Engineer: The target is a DUF1905 domain-containing protein from Actinomycetes: MLIKFAAELWVWDARKSETWTFVTLPEDASEEIHELSEGLRRGFGSLRVRATIGTSKWTTSIFPGNGGKAYALPVKRAIRTAQSLDVGDVATVTVELIDI

The starting binder is a nanobody, numbered sequentially along its chain: QVQLQESGGGLVQPGGSLRLSCAASGDTFGIIGVGWYRQSPGKQRELVATIGLLGATNHVYSVKGRFTISRENAKNAWYLQMNSLKPEDTGVYYCHAEFLSGGSSWGQGTQVTVSS

All structures and outcomes here are computational predictions, not assay measurements.

The first trial combines p.Ile32Leu in the binder's CDR1 with p.Leu54Arg in CDR2. Both original residues touch target Phe63, and Leu54 also meets Trp12 and Phe22. What happens?

Analyst: The variant underperforms the starting design in silico by a wide margin, with no reliable binding pose. Arginine's charge may suit that aromatic patch poorly, though either substitution could contribute.

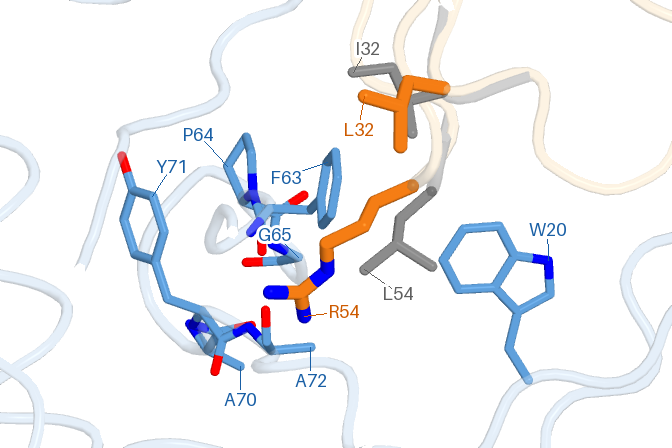
Binder p.Leu54Arg and p.Ile32Leu are laid onto the earlier pose near target Trp20 and Phe63, with old side chains gray, new ones orange and target residues blue. Here and below, any dashes link polar atoms that lie close in one sampled model; the discussion ignores those that don't recur across predictions.

Engineer: The starting design is still the incumbent. What about p.Phe29Asp and p.Val34Pro in CDR1? Phe29 rests against target Glu18, and Val34 grazes target Phe44.

Analyst: That comes out behind in the prediction, and its placement is uncertain. Aspartate could repel Glu18, while proline could distort the backbone.

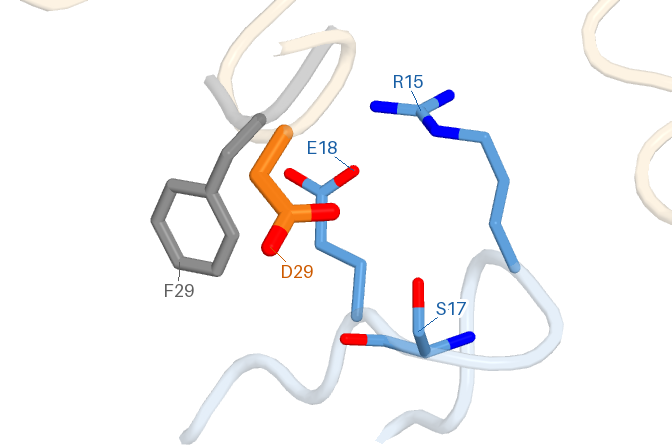
Binder p.Phe29Asp is superimposed on the earlier pose near target Arg15 and Glu18.

Engineer: And p.Thr28Asp with p.Gly33Asp? Thr28 brushes target Arg15 and Glu18, and Gly33 brushes Phe44.

Analyst: The prediction is about level, so the incumbent stays. Asp33 hydrogen-bonds to target Ser46, and binder Leu100 gains a backbone hydrogen bond to Arg48, but binder Gly30 loses its own to Glu18. These changes may cancel.

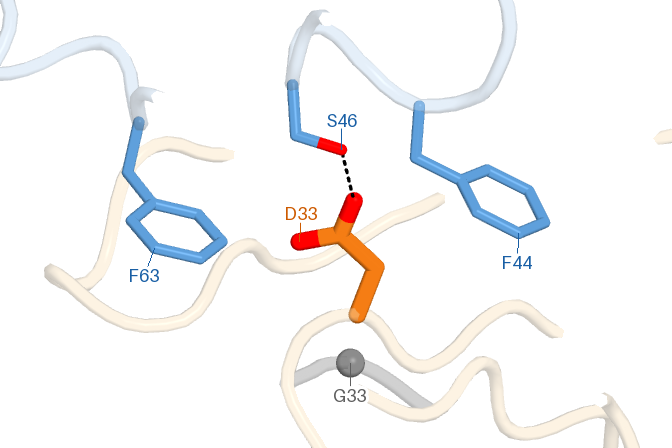
Binder p.Gly33Asp is shown with target Phe44, Ser46 and Phe63.

Engineer: Next are p.Phe29Trp, p.Ile32Val and p.Leu54Glu. Phe29 contacts target Glu18, while Ile32 and Leu54 meet the aromatic patch around Phe63.

Analyst: This comes out far behind in the prediction, without a dependable pose. A charge again replaces Leu54, and burying a carboxylate among aromatic rings is generally costly, but the other substitutions cloud the attribution.

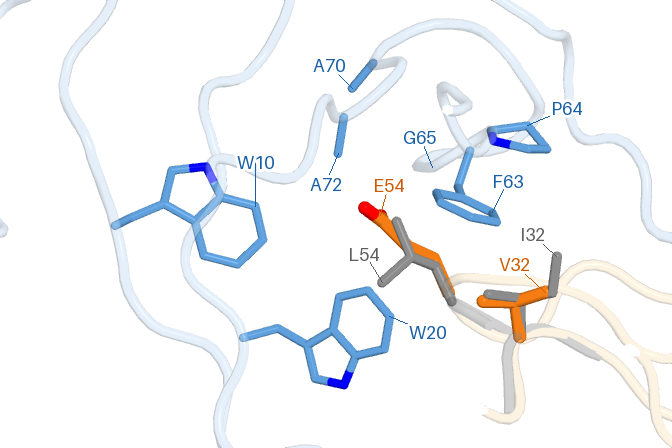
Binder p.Leu54Glu and p.Ile32Val are overlaid on the earlier pose near target Trp10, Trp20 and Phe63.

Engineer: How do p.Gly30Leu, p.Ile32Leu and p.Leu53Pro fare? Gly30's backbone bonds to target Glu18, Ile32 touches Phe63, and Leu53 in CDR2 contacts Trp12, Trp20, Phe22 and Phe63.

Analyst: They underperform heavily in silico, and no clear pose emerges. Proline restricts the backbone and lacks leucine's reach, so it may fit poorly among those four rings.

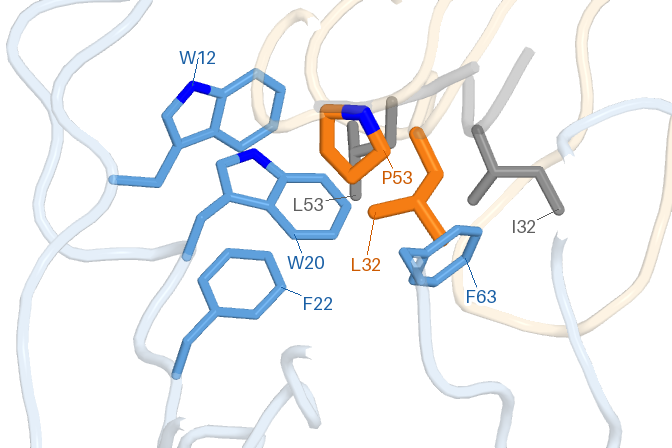
Binder p.Leu53Pro and p.Ile32Leu appear with target Trp12, Trp20, Phe22 and Phe63.

Engineer: Consider p.Phe29Val, p.Gly52Trp and p.Gly102Glu. Phe29 lies against target Glu18, Gly52 in CDR2 skims Phe44, and Gly102 in CDR3 has no consistent contact.

Analyst: Together they outperform the incumbent in silico by a large margin and replace it. Trp52 spreads across target Phe44, Gly45, Ser46, Phe63 and Pro64, and Glu102 reaches Arg48. Binder Ile32 adds contact with Trp20, as do framework Tyr37 and Leu47 with Phe44. Val29 only grazes Glu18, and hydrogen bonds to target Ala14, Arg15 and Glu18 disappear. The broad indole probably fills space that glycine leaves empty, and glutamate complements arginine, although neither is tested alone.

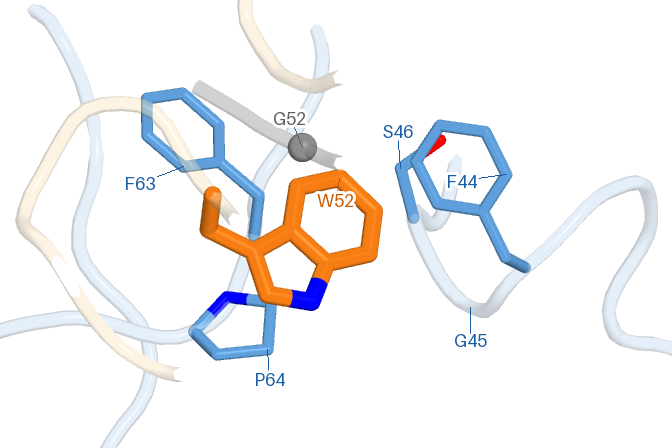
Binder p.Gly52Trp is shown with target Phe44, Gly45, Ser46, Phe63 and Pro64.

Engineer: From this new incumbent, what do p.Trp52Tyr and p.Leu53Pro do? Trp52 covers the target around Phe44 and Pro64, and Leu53 touches Trp12, Trp20 and Phe63.

Analyst: The pair lands far behind in the prediction and cannot be placed with confidence. With proline at 53 again, this says little about tyrosine itself.

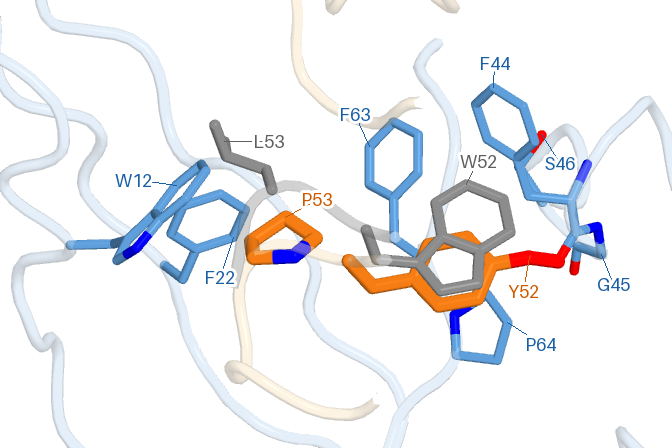
Binder p.Trp52Tyr and p.Leu53Pro appear near target Trp12, Phe44, Phe63 and Pro64.

Engineer: What about p.Ile32Met and p.Thr50Val? Ile32 contacts target Trp20 and Phe63, and Thr50 in CDR2 contacts Phe44.

Analyst: In silico it is roughly a tie, and neither is kept. Met32 retains Phe63 and trades Trp20 for Ser46 and Ser61. Val50 still meets Phe44, suggesting that threonine's hydroxyl is dispensable here.

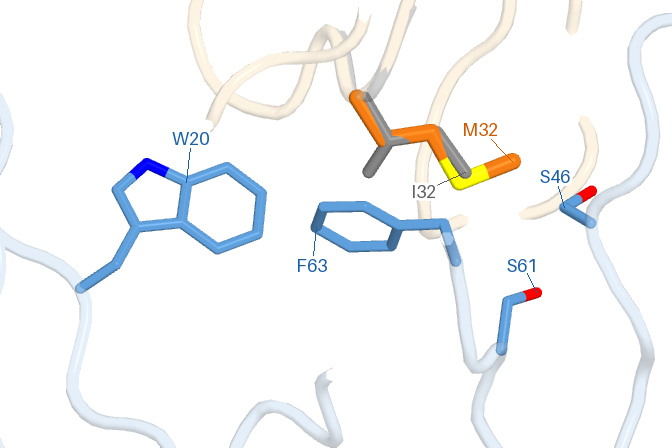
Binder p.Ile32Met is shown with target Trp20, Ser46, Ser61 and Phe63.

Engineer: Another trial pairs p.Gly35Asp with p.Trp52Asn. Gly35 in CDR1 lightly touches target Phe44, which Trp52 covers along with Phe63 and Pro64.

Analyst: It underperforms sharply in silico. Asn52 keeps Phe44 and hydrogen-bonds to Pro64's backbone but gives up Gly45, Ser46 and Phe63. Asp35 meets target Gly43, while binder Tyr37 and Leu47 leave Phe44. One hydrogen bond probably cannot replace the indole's surface, and the charge near Phe44 may add a penalty.

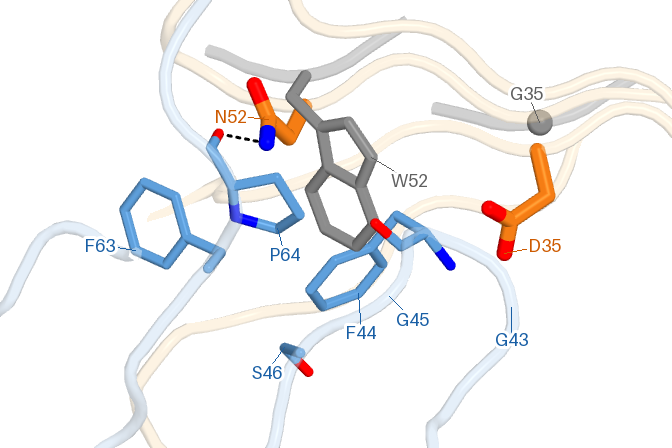
Binder p.Trp52Asn and p.Gly35Asp appear near target Gly43, Phe44, Phe63 and Pro64.

Engineer: And p.Gly35Asp with p.Ala56Pro? Gly35 skims target Phe44, and Ala56 in CDR2 skims Pro64, Gly65 and Gly68.

Analyst: The prediction puts it far behind, with no trustworthy pose. Both variants carrying Asp35 lose heavily, which suggests little tolerance for a carboxylate there, though proline could also strain CDR2.

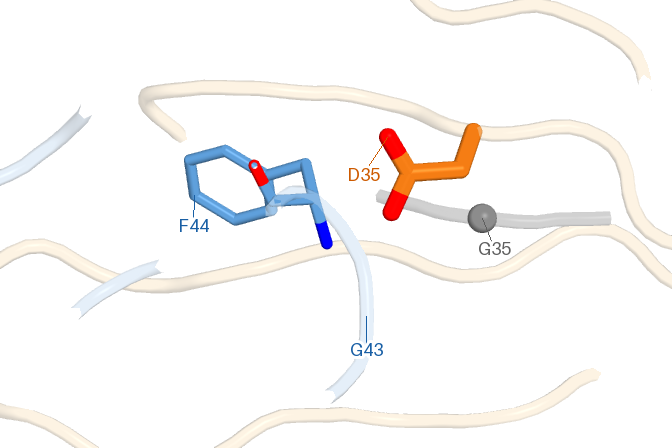
Binder p.Gly35Asp is shown with target Gly43 and Phe44.

Engineer: What of p.Gly33Ala and, in CDR3, p.Phe99Leu? Gly33 has marginal contact with target Phe44, and Phe99 with Ser61.

Analyst: This comes out ahead in the prediction and becomes the incumbent. Neither new residue consistently touches the target, and binder Leu100 loses a backbone hydrogen bond to Ser61, so contacts do not explain the gain. Alanine might steady CDR1 by limiting its flexibility.

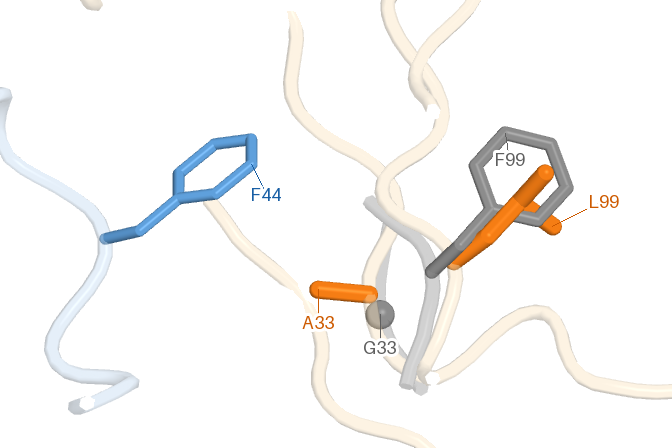
Binder p.Gly33Ala and p.Phe99Leu are shown with target Phe44.

Engineer: Now take p.Ile32Val, p.Glu98Asp and p.Leu100Gln. Ile32 touches target Trp20 and Phe63. In CDR3, Glu98 hydrogen-bonds to Ser46, and Leu100 contacts Trp20, Ser61 and Pro74, with a backbone bond to Arg48.

Analyst: The set greatly underperforms in silico. Val32 keeps both partners, but the shorter Asp98 hardly reaches Ser46, and Gln100 loses Ser61 and Pro74. Binder Glu102 also stops packing against Arg48. CDR3 seems to need both glutamate's length and leucine's nonpolar surface.

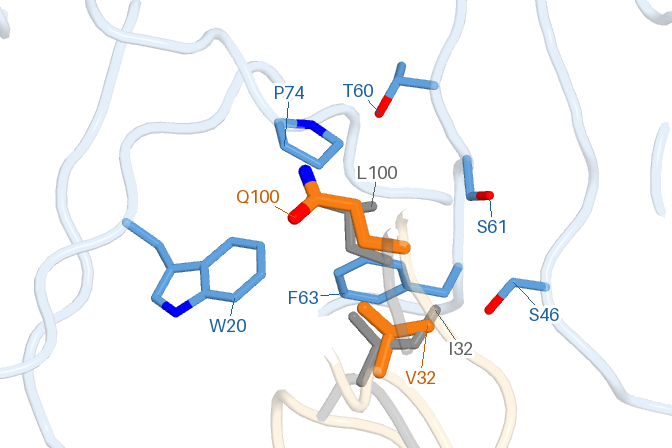
Binder p.Leu100Gln and p.Ile32Val appear near target Trp20, Ser61, Phe63 and Pro74.

Engineer: How about p.Gly30Ser, p.Asn58Asp and p.Glu102Asp? In the incumbent, Gly30's backbone bonds to target Glu18, Asn58 in CDR2 brushes Gly43, and Glu102 forms a salt bridge with Arg48.

Analyst: They come out behind in the prediction. Asp102 forms salt bridges with both Arg42 and Arg48, yet Ser30 and Asp58 have no lasting target contact. Losing the Glu18 bond may outweigh the added charge pairing.

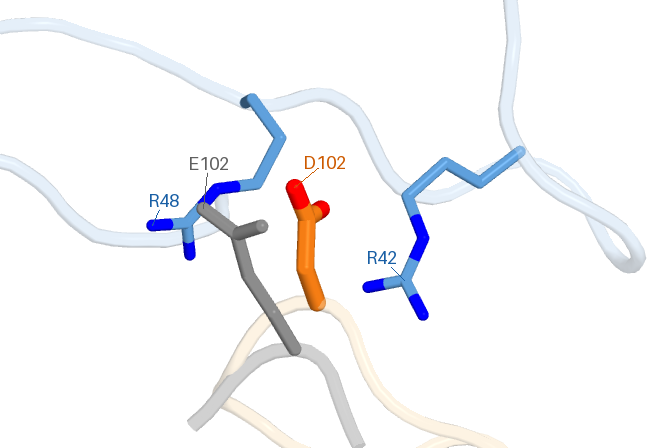
Binder p.Glu102Asp is shown with target Arg42 and Arg48.

Engineer: Then there are p.Ile32Leu, p.Leu54Phe and p.Ala56Ser. Ile32 meets target Trp20 and Phe63, Leu54 meets Trp10, Trp12, Phe22, Phe63 and Gly65, and Ala56 grazes the region around Pro64.

Analyst: In silico, this underperforms by a long way. Leu32 and Phe54 keep those partners, and Phe54 adds Asn66, so their contacts offer no explanation. Binder Leu100 loses its bond to Arg48, and Glu102 its packing there, perhaps because the bulkier ring shifts the nanobody.

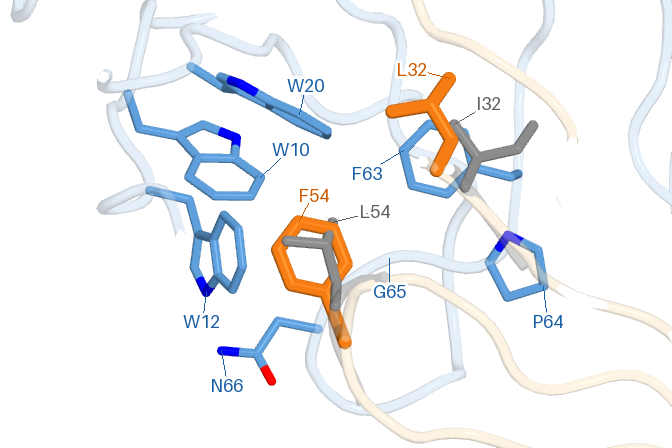
Binder p.Leu54Phe and p.Ile32Leu appear near target Trp10, Trp12, Trp20, Phe63 and Asn66.

Engineer: What follows from p.Leu53Pro with p.Leu100Ala? Both leucines touch target Trp20. Leu53 also contacts Trp12 and Phe63, and Leu100 contacts Ser61 and Pro74.

Analyst: The variant falls far behind in the prediction, and its pose is unresolved. Shortening both side chains probably uncovers Trp20. Every Pro53 variant has lost heavily, though always alongside other substitutions.

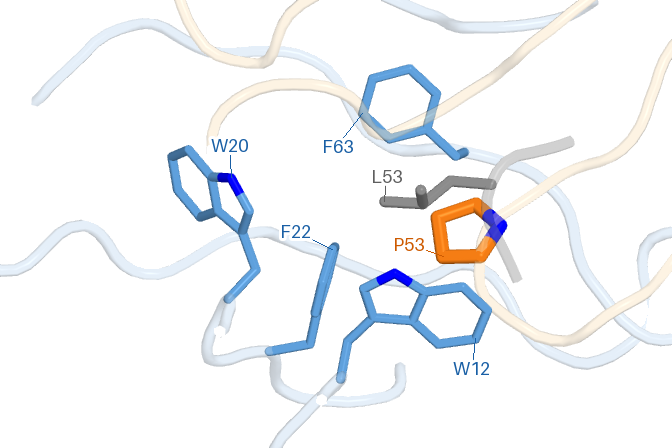
Binder p.Leu53Pro is shown with target Trp12, Trp20, Phe22 and Phe63.

Engineer: And p.Val29Phe with p.Ile32Leu? Val29 now rests on target Glu18, and Ile32 on Trp20 and Phe63.

Analyst: That underperforms the incumbent in silico. Phe29 keeps Glu18 and reaches Trp20, while Leu32 retains only Phe63. The ring may be a poor replacement for isoleucine against Trp20.

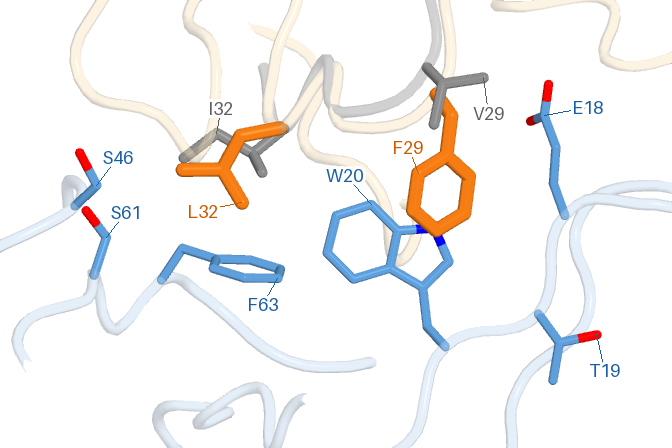
Binder p.Ile32Leu and p.Val29Phe appear near target Glu18, Trp20 and Phe63.

Engineer: What about p.Leu53Trp and p.Leu54Phe? Between them, these leucines contact target Trp10, Trp12, Trp20, Phe22, Phe63 and Gly65.

Analyst: They come out far behind in the prediction, with no convincing pose. Two larger, rigid rings probably crowd a surface that leucines already fill.

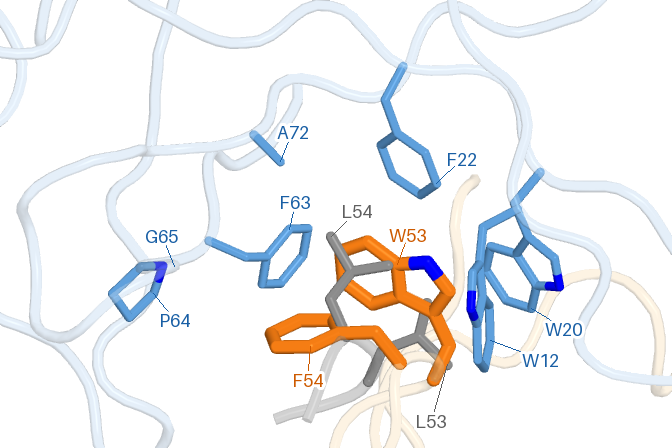
Binder p.Leu53Trp and p.Leu54Phe appear near target Trp12, Trp20, Phe22 and Phe63.

Engineer: How do p.Asn58Tyr and p.Leu99Phe fare? Asn58 brushes target Gly43, and Leu99 has no regular contact.

Analyst: The pair outperforms the incumbent in silico and is carried forward. Tyr58 lies against target Phe44, while the restored Phe99 makes no stable contact. Binder Trp52 stops packing on Ser46 but has a hydrogen bond to it. Extra aromatic cover for Phe44 is the likelier cause, though it is not isolated.

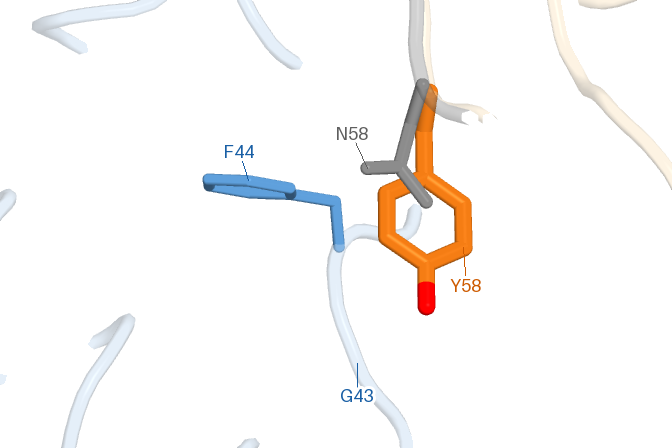
Binder p.Asn58Tyr is shown with target Gly43 and Phe44.

Engineer: Which design is best overall?

Analyst: That one, which comes out far ahead of the start in the prediction and has a confidently modelled interface. It carries p.Phe29Val, p.Gly33Ala, p.Gly52Trp, p.Asn58Tyr and p.Gly102Glu: QVQLQESGGGLVQPGGSLRLSCAASGDTVGIIAVGWYRQSPGKQRELVATIWLLGATYHVYSVKGRFTISRENAKNAWYLQMNSLKPEDTGVYYCHAEFLSEGSSWGQGTQVTVSS

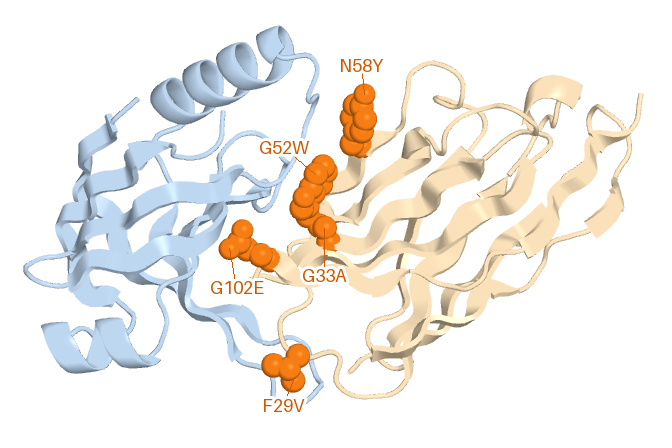
The final complex shows the target in pale blue and the binder in pale orange, with side chains that differ from the start as orange spheres.

Engineer: So what does this target want from a binder?

Analyst: The predictions favor aliphatic side chains on the target's aromatic strands, which carry Trp10, Trp12, Trp20, Phe22 and Phe63. Binder Ile32, Leu53, Leu54 and Leu100 supply them. The target's Phe44 loop suits aromatics, with binder Trp52 spanning from there to Pro64 and Tyr58 alongside. Polar contacts complete the interface: binder Glu98 with target Ser46, Glu102 with Arg48, and Gly30's backbone with Glu18.

Because the substitutions come in groups, individual cautions are inferences. The predictions disfavor charges at binder positions 35 and 54, proline at 53, larger rings at 53 and 54, leucine at 32, a small polar residue at 52, a shorter acid at 98, and a small or polar side chain at 100.